The target was a cupin domain-containing protein from Actinomycetota, possibly just one domain of it: MSKYTILNLGDVENVAPKFQMPEGMDVRFPRRDLGCTLGGVGVEKLPPGVRQPFGHTHSRQEEIYVIAEGSGRIKLDDEVHELRPWDILRIGPGVMRNLEAGSDGITVIAFGAPLGEENDGEIVPGWWTD

The starting binder was an antibody Fv, numbered sequentially along each chain: VH: QVQLQQSGAELVRPGTSVKMSCKAAGYTFTNAYVGWIKQRPGHGLEWIGDILPDKGKTNYNEKFKVKATLTADTSSVTAYMQLSSLTSEDSAIYYCTRQSFIMVIYWGQGTLVTVSA VL: DIVMTQSPSSLAMSVGQKVTLSCKSSQSLLLWDDIMVALAWYQQKPGQSPKMLVYFDPNRESGVPDRFIGSGSGTDFTLTISSVQAEDLADYFCQQFETLPQTFGAGTKLELK

The predicted pose of the binder on its target:
Amino acid sequence: MSKYTILNLGDVENVAPKFQMPEGMDVRFPRRDLGCTLGGVGVEKLPPGVRQPFGHTHSRQEEIYVIAEGSGRIKLDDEVHELRPWDILRIGPGVMRNLEAGSDGITVIAFGAPLGEENDGEIVPGWWTD
Amino acid sequence: QVQLQQSGAELVRPGTSVKMSCKAAGYTFTNAYVGWIKQRPGHGLEWIGDILPDKGKTNYNEKFKVKATLTADTSSVTAYMQLSSLTSEDSAIYYCTRQSFIMVIYWGQGTLVTVSA
Amino acid sequence: DIVMTQSPSSLAMSVGQKVTLSCKSSQSLLLWDDIMVALAWYQQKPGQSPKMLVYFDPNRESGVPDRFIGSGSGTDFTLTISSVQAEDLADYFCQQFETLPQTFGAGTKLELK
């Protein structure tokens, strides 16, 4: 029934502890809390030096990442790129991606569309190795 | 290569306790949960709980919360499980595991515990 | 706790036949904003520890033959062995890792006729 929803991110569950993510990670998926039907949004905060413990890819979804705070690196397939505040990335389907925070941590806002059917992705634990 | 080397078989009496070990190699012991799983013939696999070695943080299946105690020693790269107040229901093979997320990836060879009067 | 129900409990097959094993969960296993399936499949041969075949269904573990195919959605999952080999005789277990406690199905024993 609602034509719009307004929430504060602080009221959205941090799911990182539930999945035993590295200490200090904060991961929130407000899509359902907002009632989104066409696209989704997630917000990830990685504390200094922390790397996401997996890479992942989407088979249909295009994602846009906005670096809201801090710095870090992202591995996209075979390439590693530096990230700074207000970098904006488009990541197409099929590209493997994995984030790592720099010395100040990193906050990434991720948008994805279209919202998929059941399984739109693959997760590869430990994908990014030095 | 990830390796989990478990202590040998135990033959024990009802009402006693047993402590088994799981020595890890081939990965960063402090950064991954060590899980414990019970297997009895006809009862399948039951997750007992896990421990994150560097913090000593534990999660227990409610069914085993009184029965099992999980500890870890980072200096010897070894995780331990103690089972208390043993009964015949505790006769089983017990596996230690290395977990990613809460998914079990690597299994030790198992420790057979036989509780016999 | 999430209940995992496997069927059949045992199955006898001839080499070369297609085998389909069923696993059903009492709740949805979608996680990480519904983009991945928190289900794994394990093979256990007699006298051995379980070995992972499939993780985050339908992803196949490295070194696992491509005849092993995980599939399914939501609460209904299958492991298909497209052409059974003698070496595939084992017990097969599904496992959910959507939430704690982790839970396993009771297993399916695959036997040769």
């Amino acid at each position: 029934m609602s034509k719009y929803t307004i929430l504060n991110l602080g009221d959205v569950e941090n799911v990182a502890p539930k999945f035993q993510m590295p200490e200090g990670m904060d991961v929130r998926f407000p899509r359902r809390d907002l009632g989104c039907t066409l696209g989704g949004v997630g917000v990830e905060k990685l504390p200094p030096g922390v790397r996401q413990p997996f890479g992942h890819t989407h088979s249909r979804q295009e994602e846009i990442y906005v670096i809201a705070e801090g710095s870090g690196r992202i591995k996209l397939d075979d390439e590693v790129h530096e990230l700074r505040p207000w970098d904006i990335l488009r990541i197409g389907p099929g590209v493997m991606r994995n984030l790592e925070a720099g010395s100040d941590g990193i906050t990434v806002i991720a948008f994805g569309a279209p919202l998929g059917e059941e399984n739109d992705g693959e997760i590869v634990p430990g994908w990014w190795t030095d | 290569q990830v390796q989990l080397q478990q202590s040998g078989a135990e033959l024990v009496r009802p009402g006693t306790s047993v402590k088994m070990s799981c020595k890890a190699a081939g990965y960063t012991f402090t950064n991954a949960y060590v899980g414990w799983i019970k297997q009895r013939p006809g009862h399948g696999l039951e997750w007992i709980g896990d421990i994150l070695p560097d913090k000593g943080k534990t999660n227990y299946n409610e069914k085993f919360k009184v029965k099992a105690t999980l500890t870890a020693d980072t200096s010897s790269v070894t995780a331990y499980m103690q089972l208390s107040s043993l009964t015949s229901e505790d006769s089983a093979i017990y596996y230690c595991t290395r977990q990613s997320f809460i998914m079990v990836i690597y299994w030790g060879q198992g420790t057979l515990v036989t509780v016999s009067a | 706790d999430i209940v995992m129900t496997q069927s059949p409990s045992s199955l006898a097959m001839s080499v070369g036949q297609k085998v389909t094993l069923s696993c059903k969960s009492s709740q949805s296993l979608l996680l990480w904003d519904d983009i991945m399936v928190a289900l794994a499949w394990y093979q256990q041969k007699p006298g051995q520890s379980p070995k992972m075949l499939v993780y985050f269904d339908p992803n196949r573990e490295s070194g696992v033959p491509d005849r092993f195919i995980g599939s399914g959605s939501g609460t209904d999952f299958t492991l298909t062995i497209s052409s059974v080999q003698a070496e595939d005789l084992a017990d097969y277990f599904c496992q959910q890792f959507e939430t704690l406690p982790q839970t396993f199905g009771a297993g399916t024993k695959l036997e040769l006729k």

At the site, light-chain CDR-L1 lay across a hydrophobic patch formed by target F19, M21, V27, F29 and F54, and reached toward target H58 and I123. Acidic light-chain residues paired with target K18, R31 and R32, while the heavy chain gathered around target Q20. All the structures and binding outcomes here came from computation, with nothing measured.

With light-chain W32→Y, predicted binding came out about equal to that of the starting design. Tyrosine covered the same hydrophobic patch as tryptophan, and its hydroxyl added a hydrogen bond to target E44. A smaller aromatic ring apparently sufficed here, but the new bond brought no clear benefit, and the starting design remained the current lead.

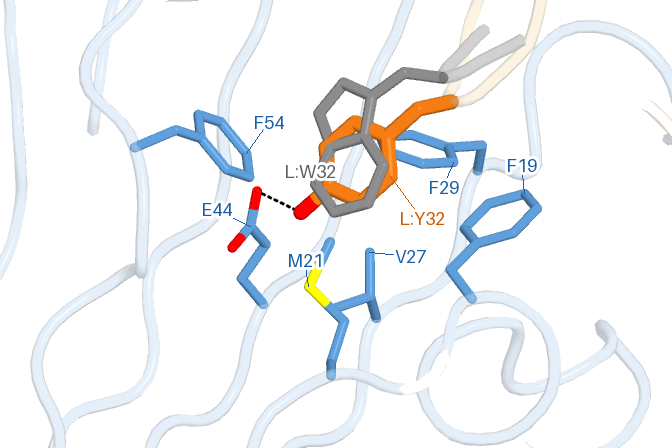
Light-chain W32→Y near target F19, F29 and E44, with the old side chain gray, the new one orange and target residues blue. Here and below, any dashes link polar atoms that lie close in one sampled model; the description keeps to bonds found in a majority of the models.

Swapping in light-chain E98→V left an equally good binder in the prediction. This CDR-L3 glutamate had formed a salt bridge with target K18, whereas valine only grazed K18 and F19. Elsewhere, heavy-chain Q99 gained a hydrogen bond to target Q20. The salt bridge was either worth little or compensated for, and the lead stood.

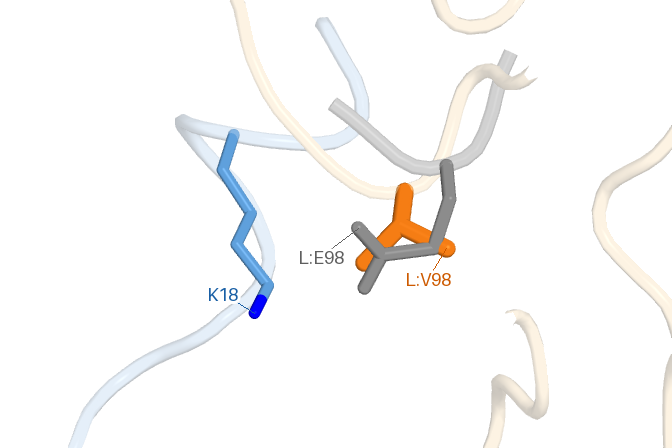
Light-chain E98→V beside target K18.

When light-chain D33→N was engineered in, the modelled target found it an unchanged partner. Asparagine kept the packing against target F29 but, being neutral, gave up the salt bridge to R31. Heavy-chain I102 picked up target F19, and light-chain W32 lost target F54. The charge seemed dispensable in this setting, and the substitution was not kept.

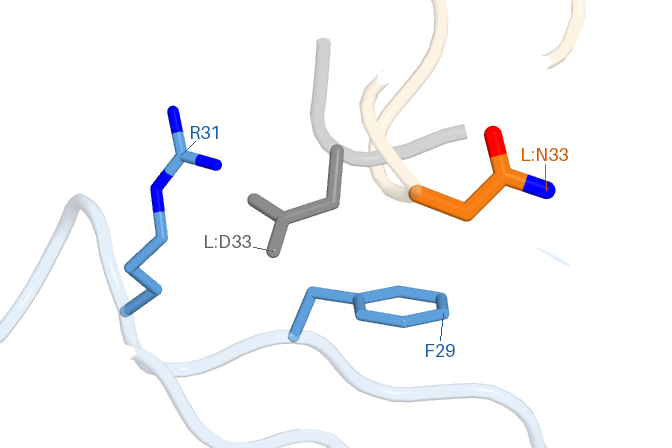
Light-chain D33→N with target F29 and R31.

Once heavy-chain N59→Y/light-chain W32→L was introduced, the antibody became a weaker predicted binder. The CDR-H2 asparagine had made no consistent contact, while the tryptophan had spanned the hydrophobic patch. The mutant could not be placed reliably on the target, so there were no new contacts to interpret and no way to divide the blame. It was set aside.

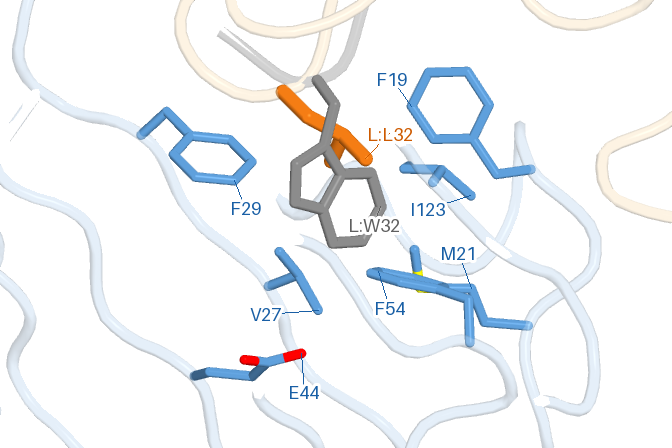
Light-chain W32→L amid target F19, M21, F29 and F54.

With light-chain I35→V/D57→Q, computed binding came out level with the current lead. Valine, one carbon shorter than isoleucine, still rested against target H58, and it touched G121 in place of the earlier backbone hydrogen bond. Light-chain position 57 only brushed target N119, whether charged or neutral. The interface had changed little, and the lead stayed as it was.

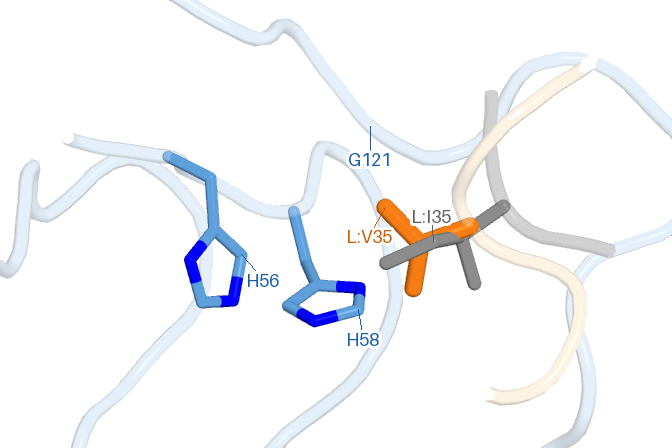
Light-chain I35→V near target H56, H58 and G121.

Swapping in heavy-chain F101→L/light-chain I35→F gave a stronger predicted binder. In CDR-H3, leucine retained the phenylalanine's contacts with target M21 and F54. In CDR-L1, the new ring lost the backbone hydrogen bond but lay against target H56, H58, G121 and I123, a surface well suited to a broad, flat side chain. Heavy-chain Q99 and I102 also gained target Q20 and F19, respectively. The ring's wider reach was a plausible cause, though neither substitution was tested alone. Both went into the new lead.

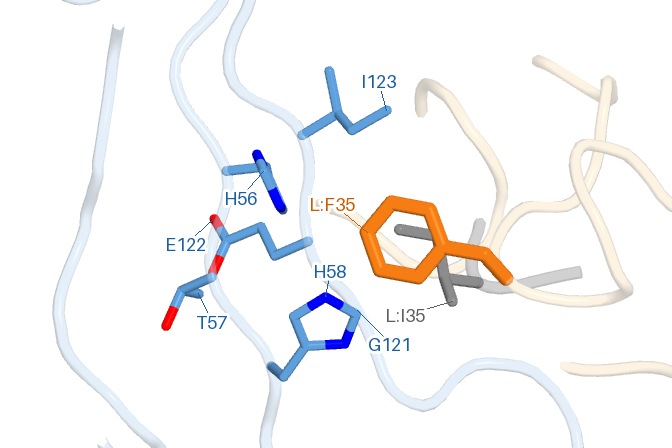
Light-chain I35→F among target H56, H58, G121 and I123.

When light-chain N59→A was built into that lead, the target was predicted to hold it about as tightly. The CDR-L2 asparagine had leaned on target E122, and the shorter alanine made no lasting contact. Backbone hydrogen bonds appeared from light-chain F35 to target G121 and from light-chain G72 to target N119, perhaps offsetting the loss. The lead kept its asparagine.

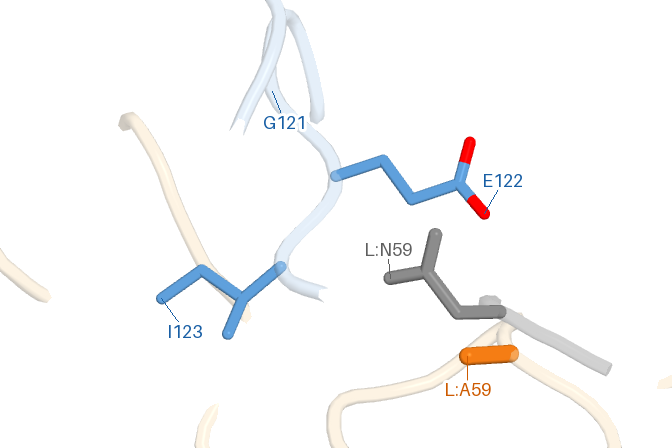
Light-chain N59→A near target G121, E122 and I123.

Once light-chain W32→I was introduced, the binder was neither tighter nor weaker in the model. Tryptophan had been touching target V15, F19, M21, F29 and I123, while isoleucine held only F19 and F29. Heavy-chain L101 gained target P53, but light-chain D33 came near the like charge of target E63. A smaller hydrophobic residue evidently could serve here, though it was not adopted.

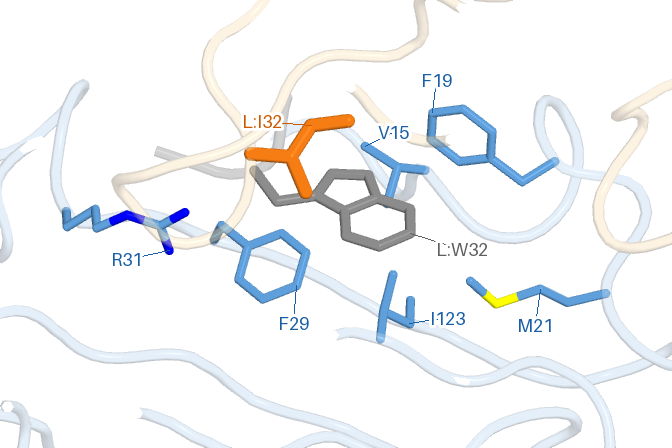
Light-chain W32→I with target V15, F19, M21, F29 and I123.

With light-chain D33→N, now tried on the lead carrying heavy-chain L101 and light-chain F35, predicted binding came out stronger. Here the aspartate had no salt bridge to lose, only packing against target F29 and R31 and a hydrogen bond to the R31 backbone. Asparagine kept just F29. However, the light-chain L31 backbone gained a hydrogen bond to target R32, light-chain F35 reached target D120, and heavy-chain L101 reached target P53. Removing an unpaired charge may have let the loop settle, which would also fit the earlier lack of gain when that charge had a partner. This mutant became the current lead.

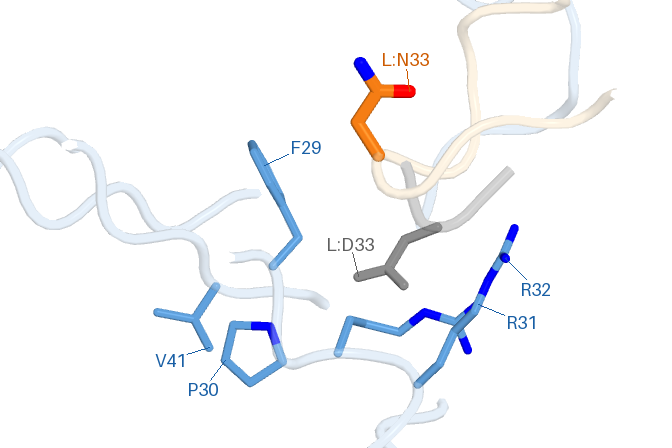
Light-chain D33→N beside target F29, R31 and R32.

Swapping in light-chain W32→Y/F35→L left a much weaker predicted binder. Tyrosine lost target F19 and M21 while picking up V27, and leucine kept target H56, H58 and I123 but lost D120. The backbone bond to target R32 disappeared too. Since tyrosine alone had been tolerated in the starting design, the cost may have come from the leucine or from shrinking both CDR-L1 rings at once. Neither was kept.

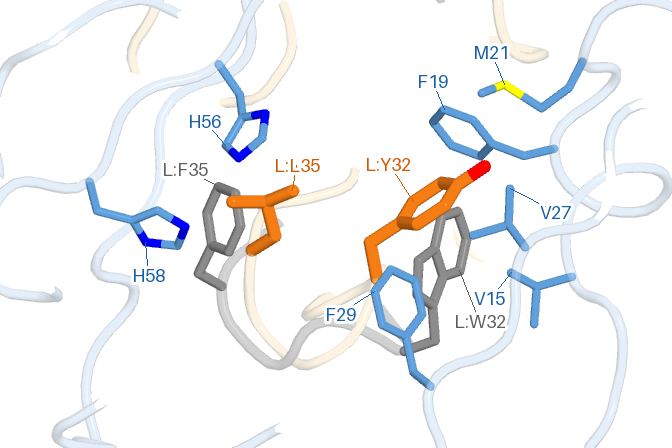
Light-chain W32→Y/F35→L with target F19, M21, F29, H56 and H58.

When heavy-chain I102→N was engineered in, the modelled target found it much the same partner. Asparagine preserved the isoleucine's packing on target F19 and Q20 and added hydrogen bonds to Q20 and the K18 backbone. Polar groups must shed water to form such bonds, which may be why they brought no net gain. The lead was unchanged.

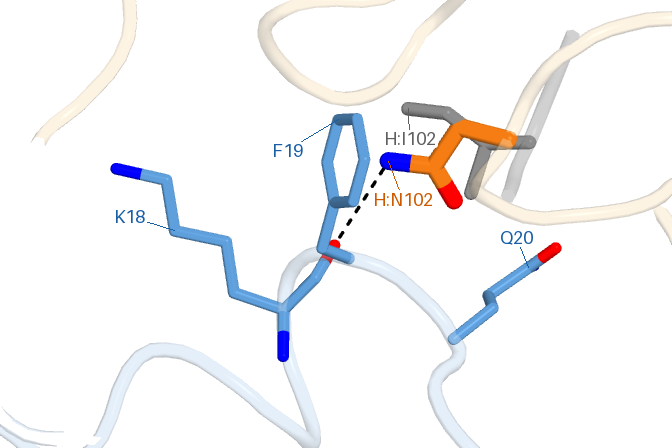
Heavy-chain I102→N against target K18, F19 and Q20.

Once heavy-chain Q99→W/light-chain F56→Y was introduced, the antibody was expected to bind more weakly. Tryptophan replaced the glutamine's hydrogen bond to target Q20 with simple packing, and heavy-chain D50 lost its own bond to Q20. In CDR-L2, tyrosine kept target I123 but lost F19. Crowding the polar contacts around Q20 was one possible explanation, though the tyrosine could have contributed. The pair was dropped.

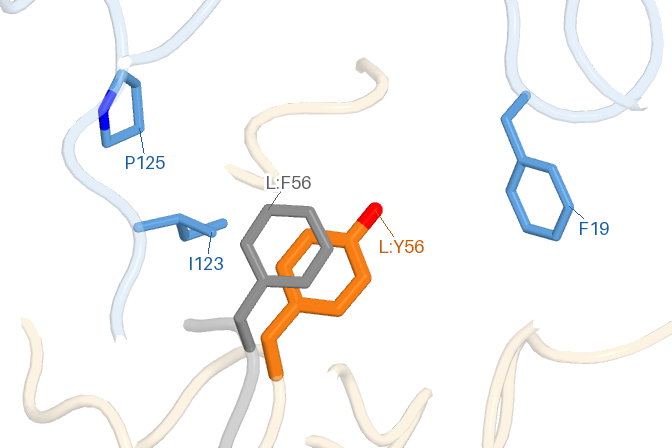
Light-chain F56→Y near target F19, I123 and P125.

With light-chain W32→S/E98→Q, computed binding came out far weaker than for the current lead. Small, polar serine scarcely reached the patch that tryptophan had covered, and light-chain F35 and M36 also lost hydrophobic contacts. Light-chain position 98 only grazed target K18 both before and after. That made the serine the likelier culprit, although it was not tested alone, and the lead stood.

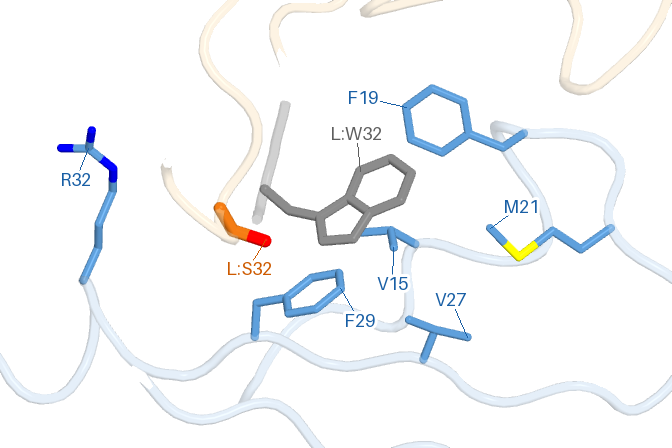
Light-chain W32→S with target V15, F19, M21 and F29.

Swapping in light-chain L30→M/W32→F produced a weaker binder in the prediction. Methionine gave up the leucine's contact with target E118 and only skimmed R32 and N119. Phenylalanine held target V15, F19 and F29 but missed M21, and the backbone bond from light-chain L31 to target R32 was lost. These conservative changes together seemed to unsettle CDR-L1, and neither was carried forward.

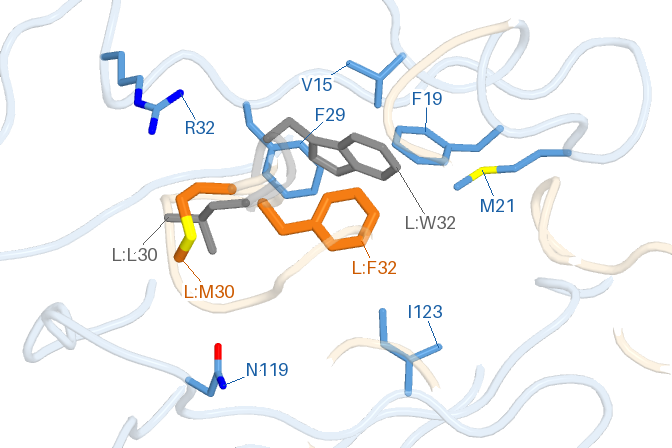
Light-chain L30→M/W32→F near target F19, M21, F29, R32 and N119.

When light-chain T99→E was built in, the target was predicted to find it a tighter partner. Neither threonine nor glutamate at this CDR-L3 position made a persistent contact with the target, so the contacts did not explain the gain. A longer-range effect of the added charge was conceivable, but only a guess. The mutant took over as the current lead.

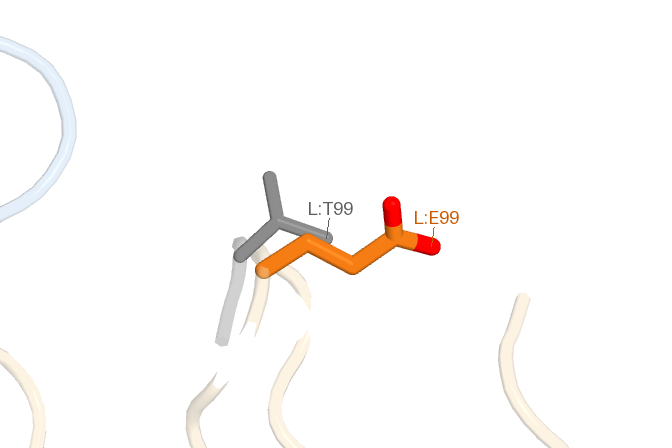
Light-chain T99→E, with no target residue close enough to be drawn.

Once heavy-chain I102→N/light-chain W32→Y was introduced, predicted binding became weaker. Asparagine again bonded to the backbone of target K18, but this time not to Q20. Tyrosine lost target M21 and V27, and heavy-chain L101 lost M21 as well. Each substitution had been harmless alone in an earlier lead, so the combination or the changed background may have cost the grip on M21. The lead was retained.

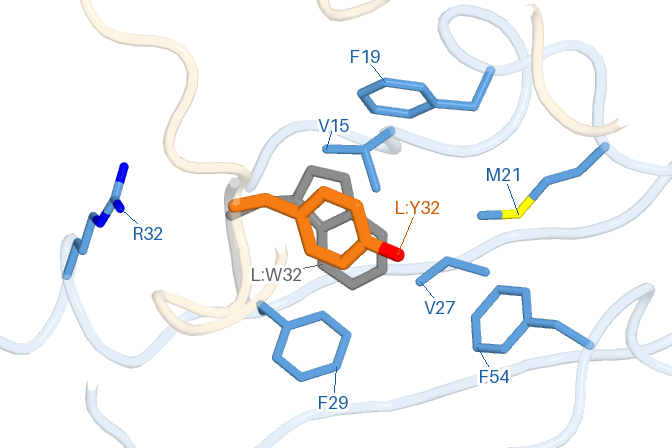
Light-chain W32→Y amid target V15, F19, M21, V27 and F29.

The best design overall therefore carried heavy-chain F101→L and light-chain D33→N/I35→F/T99→E. It was predicted to bind far better than the starting antibody, with moderate confidence in the modelled interface.

Its sequences were: VH: QVQLQQSGAELVRPGTSVKMSCKAAGYTFTNAYVGWIKQRPGHGLEWIGDILPDKGKTNYNEKFKVKATLTADTSSVTAYMQLSSLTSEDSAIYYCTRQSLIMVIYWGQGTLVTVSA VL: DIVMTQSPSSLAMSVGQKVTLSCKSSQSLLLWNDFMVALAWYQQKPGQSPKMLVYFDPNRESGVPDRFIGSGSGTDFTLTISSVQAEDLADYFCQQFEELPQTFGAGTKLELK

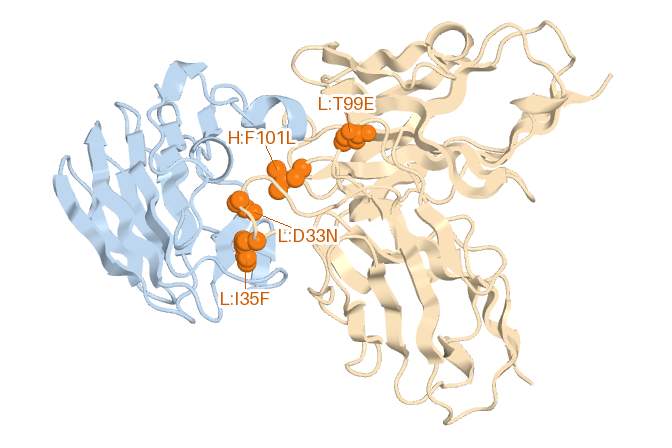
The whole final complex, with the target pale blue, the binder pale orange and the side chains that differ from the start as orange spheres.

Taken together, the predictions favored an interface carried mainly by CDR-L1. Light-chain position 32 called for a sizeable hydrophobic side chain over target F19, M21 and F29. Tyrosine and isoleucine each passed alone, but nothing beat tryptophan, and every mutant that replaced it alongside another change fared worse. At light-chain 35, the favored designs had phenylalanine against target H56, H58 and I123, accompanied by leucine at heavy-chain 101 against target M21 and F54. In that setting neutral asparagine was preferred at light-chain 33, while light-chain D34 kept its salt bridges to target R31 and R32. Glutamate was favored at light-chain 99 for reasons unknown, and the best design held target Q20 through the polar side chains of heavy-chain D50 and Q99.

On the evidence of paired substitutions, the predictions argued against a small polar residue at light-chain 32, shrinking both CDR-L1 rings together, or a bulky ring at heavy-chain 99. Extra side-chain hydrogen bonds did not by themselves improve predicted binding, and what this target seemed to reward was keeping its hydrophobic patch well covered.